The target is a putative quinol monooxygenase from Oxalobacteraceae, possibly a single domain of it: MQELIVIATLSAKPGHEAVIKAAVERIVPPTRAEDGCTRYDPHIDLEHPGRYVIVEAWRDAEAHQRHLATPHFLELVKTIDGLADIQILKLNQLL

The starting design is an 85-residue minibinder: SLLFFRLRQFLLENLIELARNSLASGHPEIAIDAFERYGDIFSPEELLRAIEEIKRELEERGVPITEPVQEVLDRFYEFVEEKEQ

Computed backbone of the complex, before any changes:
């Protein structure tokens, strides 16, 4: 079965960049410890310093669905509410 | 807490899909855990809608509502009733 690739983009509203960056940094260790997480790497968009991009790989779709129900993910959601926009792309690797 | 509309819909769909798949595969503990965690975020009305959607999707896939599955759905309804009090 092919791994699920996920691209999560968090775009901080002006003035909230540091809070969003800290929230992204906090979610990394517990997420990397989840069963079925094979990659979870945060990045800063070089052209938009308040935009953070997380490149993720999950063993399967269920592992990612369980991740979205974890306490650490739901805490991230509460922290960023009203302070950032989030976009989540779920991808199959083409080649 | 206030969530962006699109993110809330995404998470509700995630709950529905995870619960449906878990019930269909004989893993009710996964469905129960997910529903309880989401129960802290969503209103009783949103949770009731999710339960009805889970039931509808099980029916669409031809998954029978067996006694174990009905017991889990009953727990979901009980959880929502407790939140309304």
């Amino acid at each position: 079965m092919q791994e699920l690739i996920v691209i999560a983009t968090l775009s901080a509203k002006p003035g909230h960049e540091a809070v969003i960056k800290a929230a992204v940094e906090r979610i990394v260790p517990p997420t990397r410890a989840e069963d079925g997480c094979t990659r979870y790497d945060p990045h800063i968009d070089l052209e938009h310093p308040g935009r953070y991009v997380i490149v993720e790989a999950w063993r399967d779709a269920e592992a990612h669905q369980r991740h979205l129900a974890t306490p650490h993910f739901l805490e991230l959601v509460k922290t960023i509410d009203g302070l950032a926009d989030i976009q989540i792309l779920k991808l199959n690797q083409l080649l | 807490s206030l969530l962006f509309f699109r993110l809330r819909q995404f998470l509700l769909e995630n709950l529905i899909e995870l619960a449906r798949n878990s019930l269909a595969s004989g893993h009710p503990e996964i469905a129960i855990d997910a529903f309880e965690r989401y129960g802290d975020i969503f209103s009783p009305e949103e949770l009731l809608r999710a339960i009805e959607e889970i039931k509808r999707e099980l029916e669409e896939r031809g998954v029978p509502i067996t006694e174990p599955v009905q017991e889990v759905l009953d727990r979901f309804y009980e959880f929502v009733e407790e939140k309304e009090q």

The site combines a mostly helical stretch of the target, from Q65 to V77, with a strand running from A84 to K90. The binder's first helix lies across both, while its second meets the target around A69, P71 and L74. All the structures and effects described here are computed rather than measured.

## Design 1: L18I

Binder L18, on helix 1, rests against target Q65 and R66. The predicted outcome of L18I for engagement of the target is a large loss. No reliable pose emerges. Isoleucine branches closer to the backbone than leucine, so shape may matter here beyond simple hydrophobicity. The starting design remains the baseline.

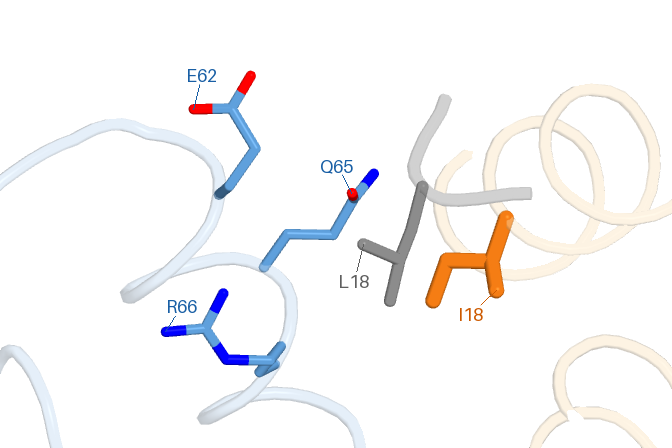
L18I near target E62, Q65 and R66, with the old side chain gray, the new one orange and target residues blue. Only one of the repeated predictions is pictured each time, with dashes for its possible hydrogen bonds; some don't hold up in repeat predictions, and the text doesn't count them.

## Design 2: L7H

L7, on the binder's first helix, packs against I86 in the target's strand. We can annotate L7H as affinity-reducing in the prediction. Histidine still reaches I86, but a flat, polar ring is probably a poorer partner for that aliphatic side chain. Leucine stays.

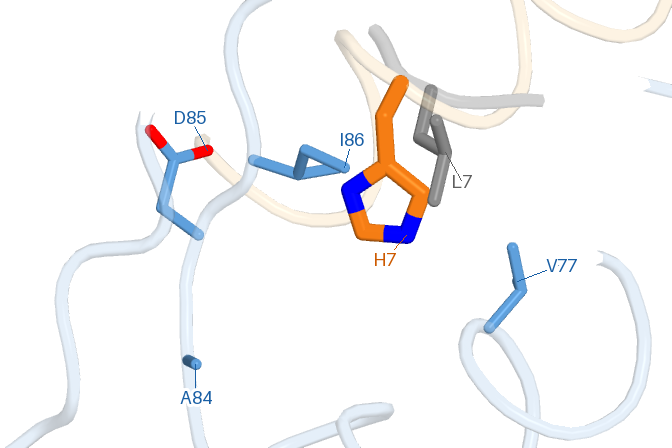
L7H with target V77, A84, D85 and I86.

## Design 3: I30V

Binder I30, on helix 2, touches target R66. Given I30V, the binder will likely bind the target about as well as before. Valine keeps the contact, suggesting that the extra carbon of isoleucine contributes little. The baseline is unchanged.

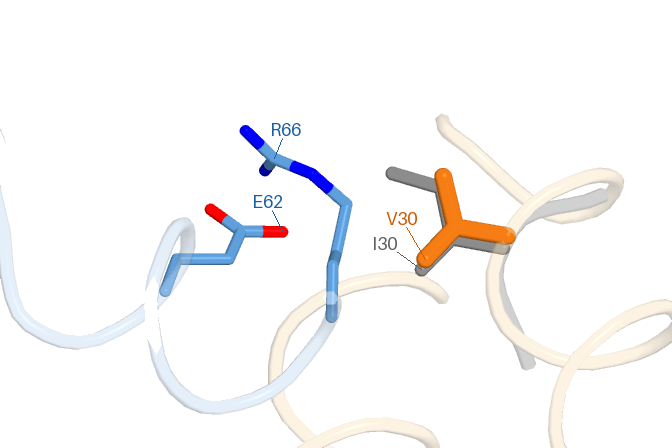
I30V beside target E62 and R66.

## Design 4: N14L and L18K

On helix 1, binder N14 hydrogen-bonds to the backbone of target Q65 and touches Q65 and L68, while L18 contacts Q65 and R66. Together, N14L and L18K are a large loss for predicted binding. The complex has no dependable arrangement. Leucine cannot make asparagine's side-chain hydrogen bond, and lysine would put a positive charge near R66. Either or both could be responsible, and neither is kept.

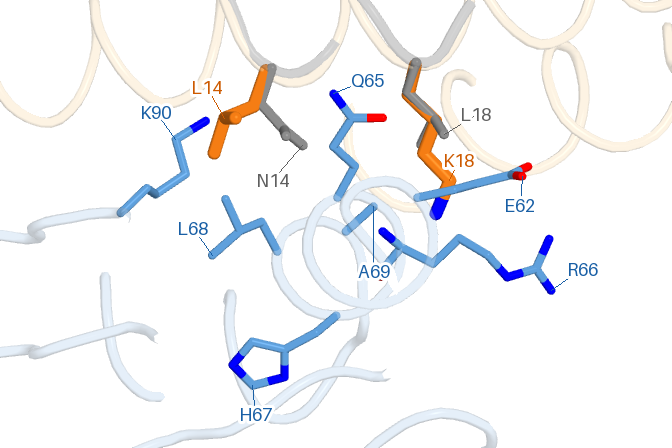
N14L and L18K, laid onto the earlier design's pose, near target Q65, R66, L68 and A69.

## Design 5: L18V

L18V shortens the binder side chain that lies on target Q65 and R66. For engagement of the target, the computed result is a severe loss, with no convincing pose. Valine branches early, like isoleucine, and probably fails to fill the space that leucine occupies. The mutation is dropped.

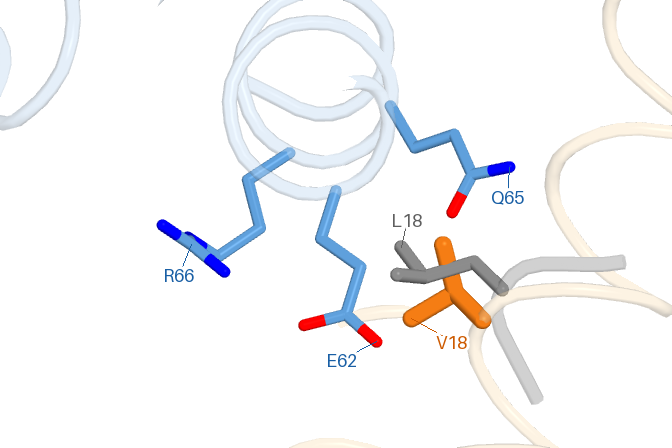
L18V beside target E62, Q65 and R66.

## Design 6: R37N

Binder R37, on helix 2, leans on target P71. The prediction marks R37N as affinity-enhancing. Asparagine retains that contact and adds a hydrogen bond to the backbone of target A69. Elsewhere, binder F10 lets go of target K90, and binder Y38 stops packing on target L68. The short amide seems well placed to reach the main chain, which may outweigh those losses. This becomes the baseline.

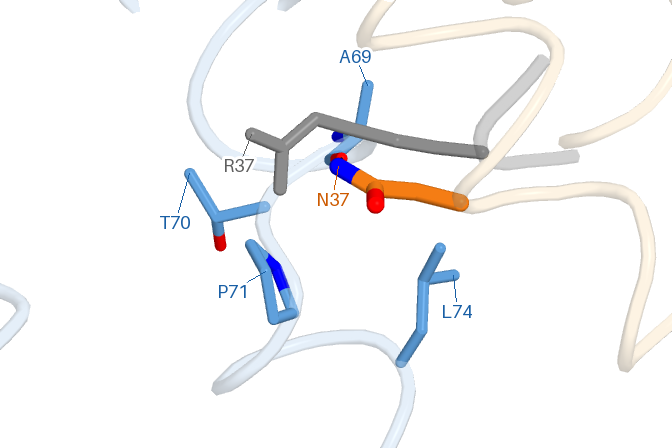
R37N with target A69, T70, P71 and L74.

## Design 7: N37W

The binder's new N37 bonds to the target's A69 backbone and touches P71. With N37W, it is expected to bind much worse. Tryptophan stays on P71 but loses the hydrogen bond. Binder Y38 regains its packing on target L68, while binder L11 leaves target V77. The bulky ring probably disturbs the seating of the helices as well as removing the polar anchor. Asparagine is retained.

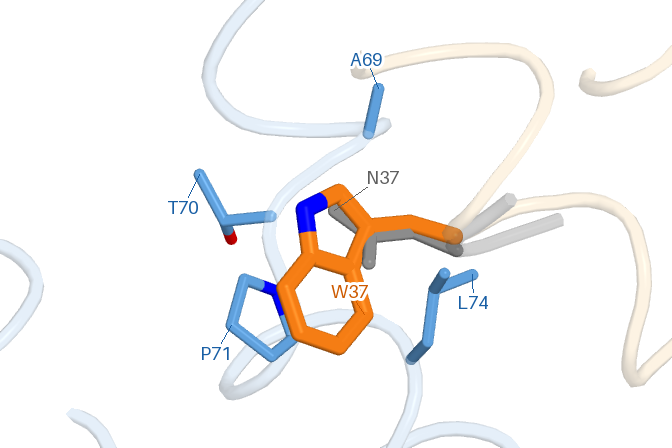
N37W with target A69, T70, P71 and L74.

## Design 8: F4R

Binder F4, early in helix 1, touches target D81 in the current baseline. F4R is predicted to be roughly binding-neutral. Arginine forms a salt bridge with D81, which may simply trade the ring's packing for an ion pair of similar worth. The baseline keeps phenylalanine.

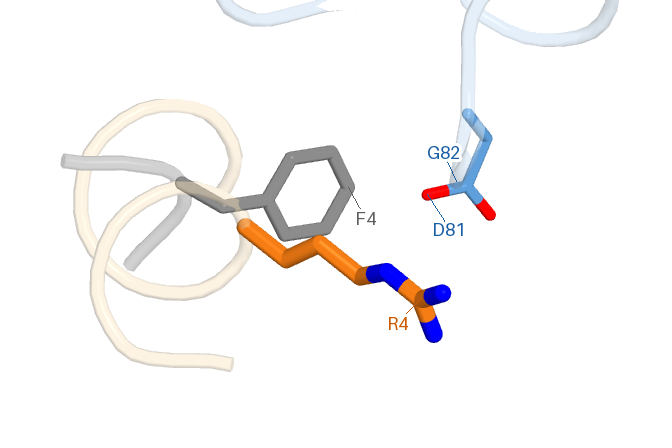
F4R near target D81 and G82.

## Design 9: S1E and L18V

S1E changes the binder's first residue, which has no consistent target contact, and L18V replaces the leucine on target Q65 and R66. The modelled outcome for target engagement is a large loss. E1 finds no steady partner, and V18 touches Q65 but no longer R66. Valine is the likely cause, since it was similarly damaging alone in the starting design. Both mutations are discarded.

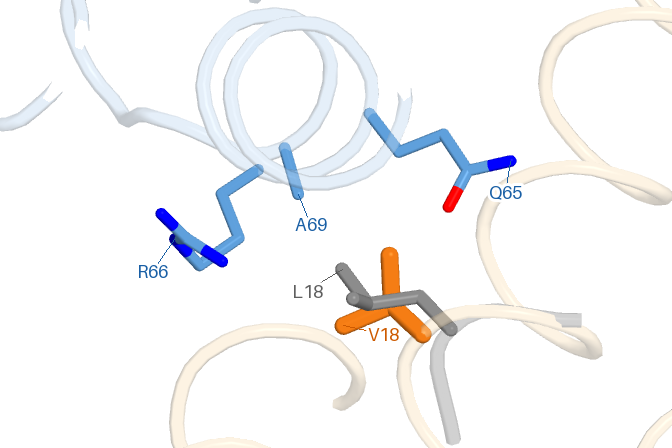
L18V with target Q65, R66 and A69.

## Design 10: L18T

L18T puts a small polar residue in place of the binder leucine contacting target Q65 and R66. Its computed annotation is strongly affinity-reducing, and the binder finds no clear pose. Threonine has roughly valine's shape with less nonpolar surface, so it probably fits this patch poorly too. The baseline stands.

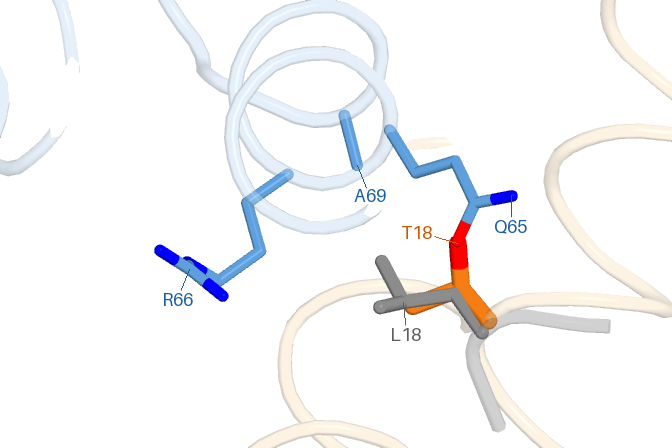
L18T near target Q65, R66 and A69.

## Design 11: L18M

L18M exchanges the same leucine, against target Q65 and R66, for an unbranched hydrophobic side chain. If given this mutation, the binder is predicted to bind far worse. Yet methionine keeps those contacts and also reaches target A69, so the contacts do not explain the result. Early branching cannot be the whole story at this position, which seems to need leucine's particular shape. L18 stays.

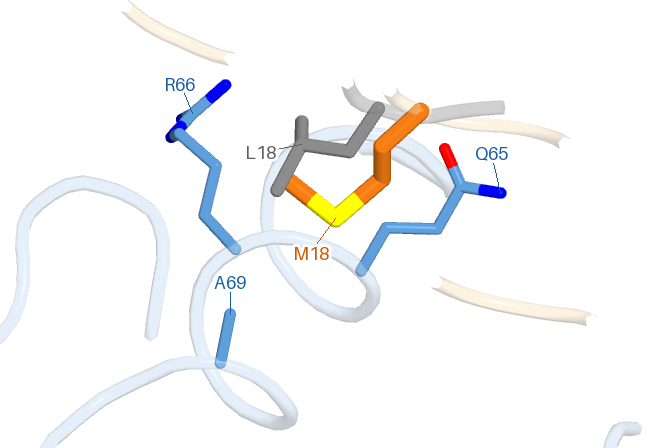
L18M with target Q65, R66 and A69.

## Design 12: L11F

Binder L11, on helix 1, sits against the target's hydrophobic F73 and V77. L11F is a loss for predicted binding. The ring keeps F73 but touches L74 instead of V77. Binder L7 also loses target I86, and a salt bridge between binder D40 and target K78 disappears. Phenylalanine may be too bulky to fit without shifting its neighbours, and it is not carried forward.

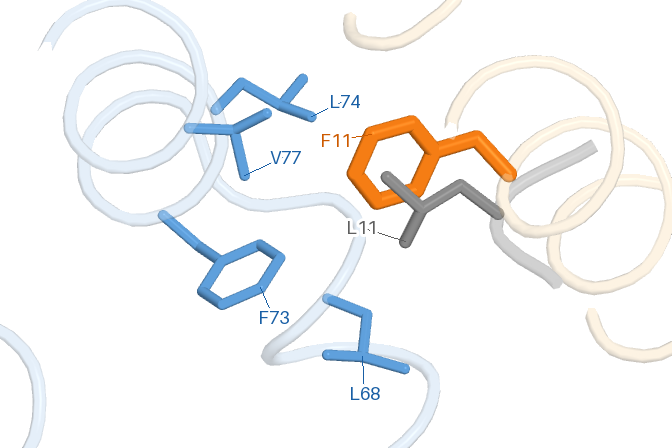
L11F among target L68, F73, L74 and V77.

## Design 13: N37Y

N37Y replaces the binder amide that touches target P71 and bonds to the A69 backbone. The predicted effect on engagement is a steep loss. Tyrosine contacts P71 without making the hydrogen bond, and neighbouring binder Y38 loses target L74. As with tryptophan, an aromatic ring appears a poor substitute for a compact backbone partner. N37 remains.

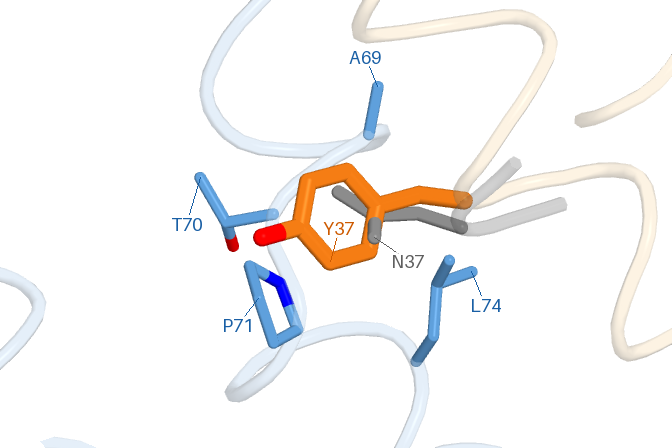
N37Y with target A69, T70, P71 and L74.

## Design 14: L2M and S22E

L2M and S22E both fall on the binder's first helix, at residues with no stable target contact. The pair is annotated as affinity-enhancing in the prediction. M2 still has no regular partner, whereas E22 forms a salt bridge with target R66. That charge pairing is the plausible explanation, although neither mutation is tested alone. Both enter the baseline.

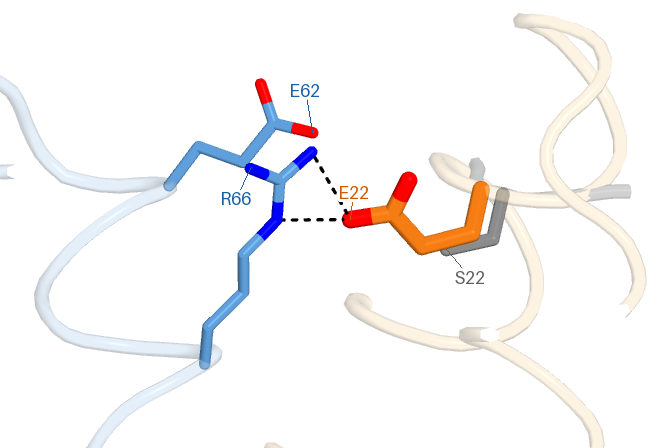
S22E near target E62 and R66.

## Design 15: D40R

Binder D40, on helix 2, forms a salt bridge with target K78. With the charge reversed by D40R, the binder will likely bind the target better. Arginine pairs with target E75 instead and packs against P71. Binder L11 also gains target L68, while binder F10 loses target I88. The longer side chain probably helps by supplying both an ion pair and packing surface. D40R joins the baseline.

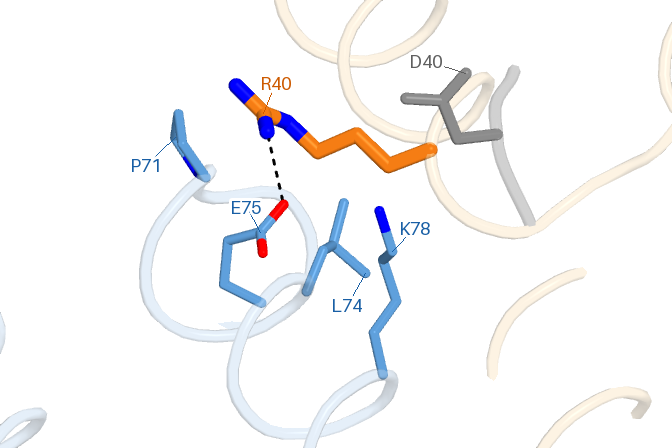
D40R with target P71, L74, E75 and K78.

## Design 16: Y38F

Binder Y38, on helix 2, hydrogen-bonds to the backbone of target L68 and packs against A69 and L74. Y38F is a major loss for computed binding. Phenylalanine keeps the packing and even touches L68, but the hydrogen bond is gone. Since only the hydroxyl is removed, that bond is very likely an important anchor. Tyrosine stays.

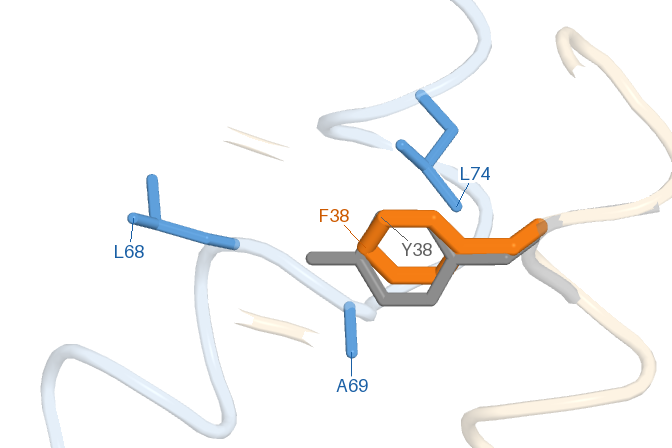
Y38F with target L68, A69 and L74.

## Design 17: L11E

Binder L11 now contacts target L68, F73 and V77. The expected outcome of L11E for target engagement is a large loss, and no trustworthy pose remains. Burying a carboxylate among these nonpolar side chains would be costly. Together with L11F, this suggests a need for a hydrophobic residue of moderate size. The baseline keeps leucine.

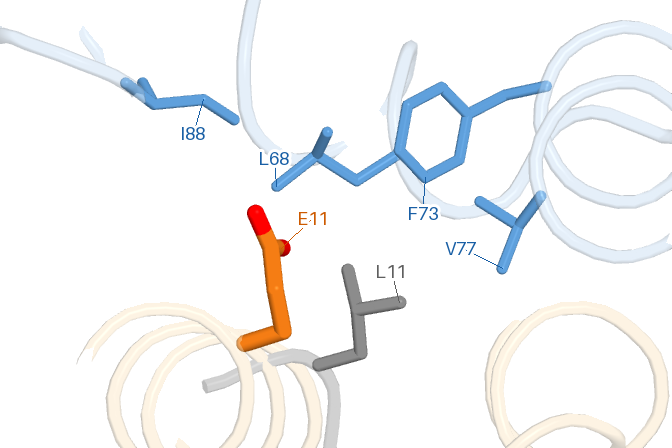
L11E near target L68, F73, V77 and I88.

## The final design

The best design overall is design 15, which carries L2M, S22E, R37N and D40R: SMLFFRLRQFLLENLIELARNELASGHPEIAIDAFENYGRIFSPEELLRAIEEIKRELEERGVPITEPVQEVLDRFYEFVEEKEQ

It is predicted to bind far better than the starting design, and its modelled interface is a confident one.

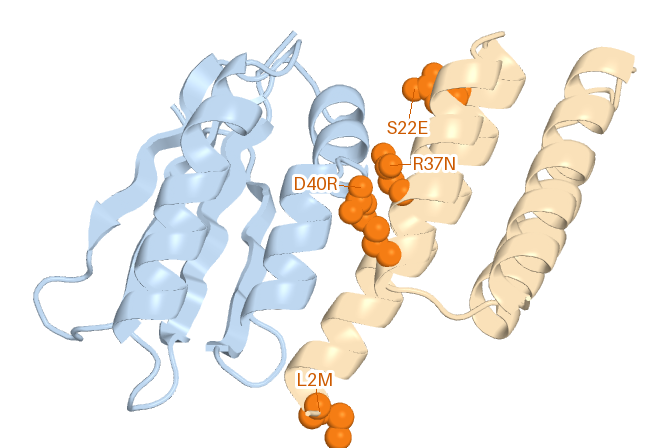
The whole final complex, with the target pale blue, the binder pale orange and the side chains that differ from the start shown as orange spheres.

## What this target wants

The predictions favor a first helix that lays leucines along the target: L7 on I86, L11 on L68, F73 and V77, and L18 on Q65 and R66. Position 18 is especially strict, with even isoleucine and methionine poorly tolerated. Histidine at 7, and phenylalanine or glutamate at 11, are best avoided. Binder L3, F10 and I41 add packing, and E17 hydrogen-bonds to target Q65, but these positions are untested.

They also favor polar side chains that reach the target's backbone. Binder N37 bonds to A69 and Y38 to L68, and the design suffers with large aromatics at 37 or without the hydroxyl at 38. Binder N14 bonds similarly to Q65, though its contribution is never isolated.

Around this core, the favored charges are arginine at binder position 40, facing target E75, and probably glutamate at 22, facing target R66. A salt bridge does not guarantee a predicted gain, however: arginine at position 4 does about as well as phenylalanine. That position and position 30, which accepts valine, appear to leave some room for choice.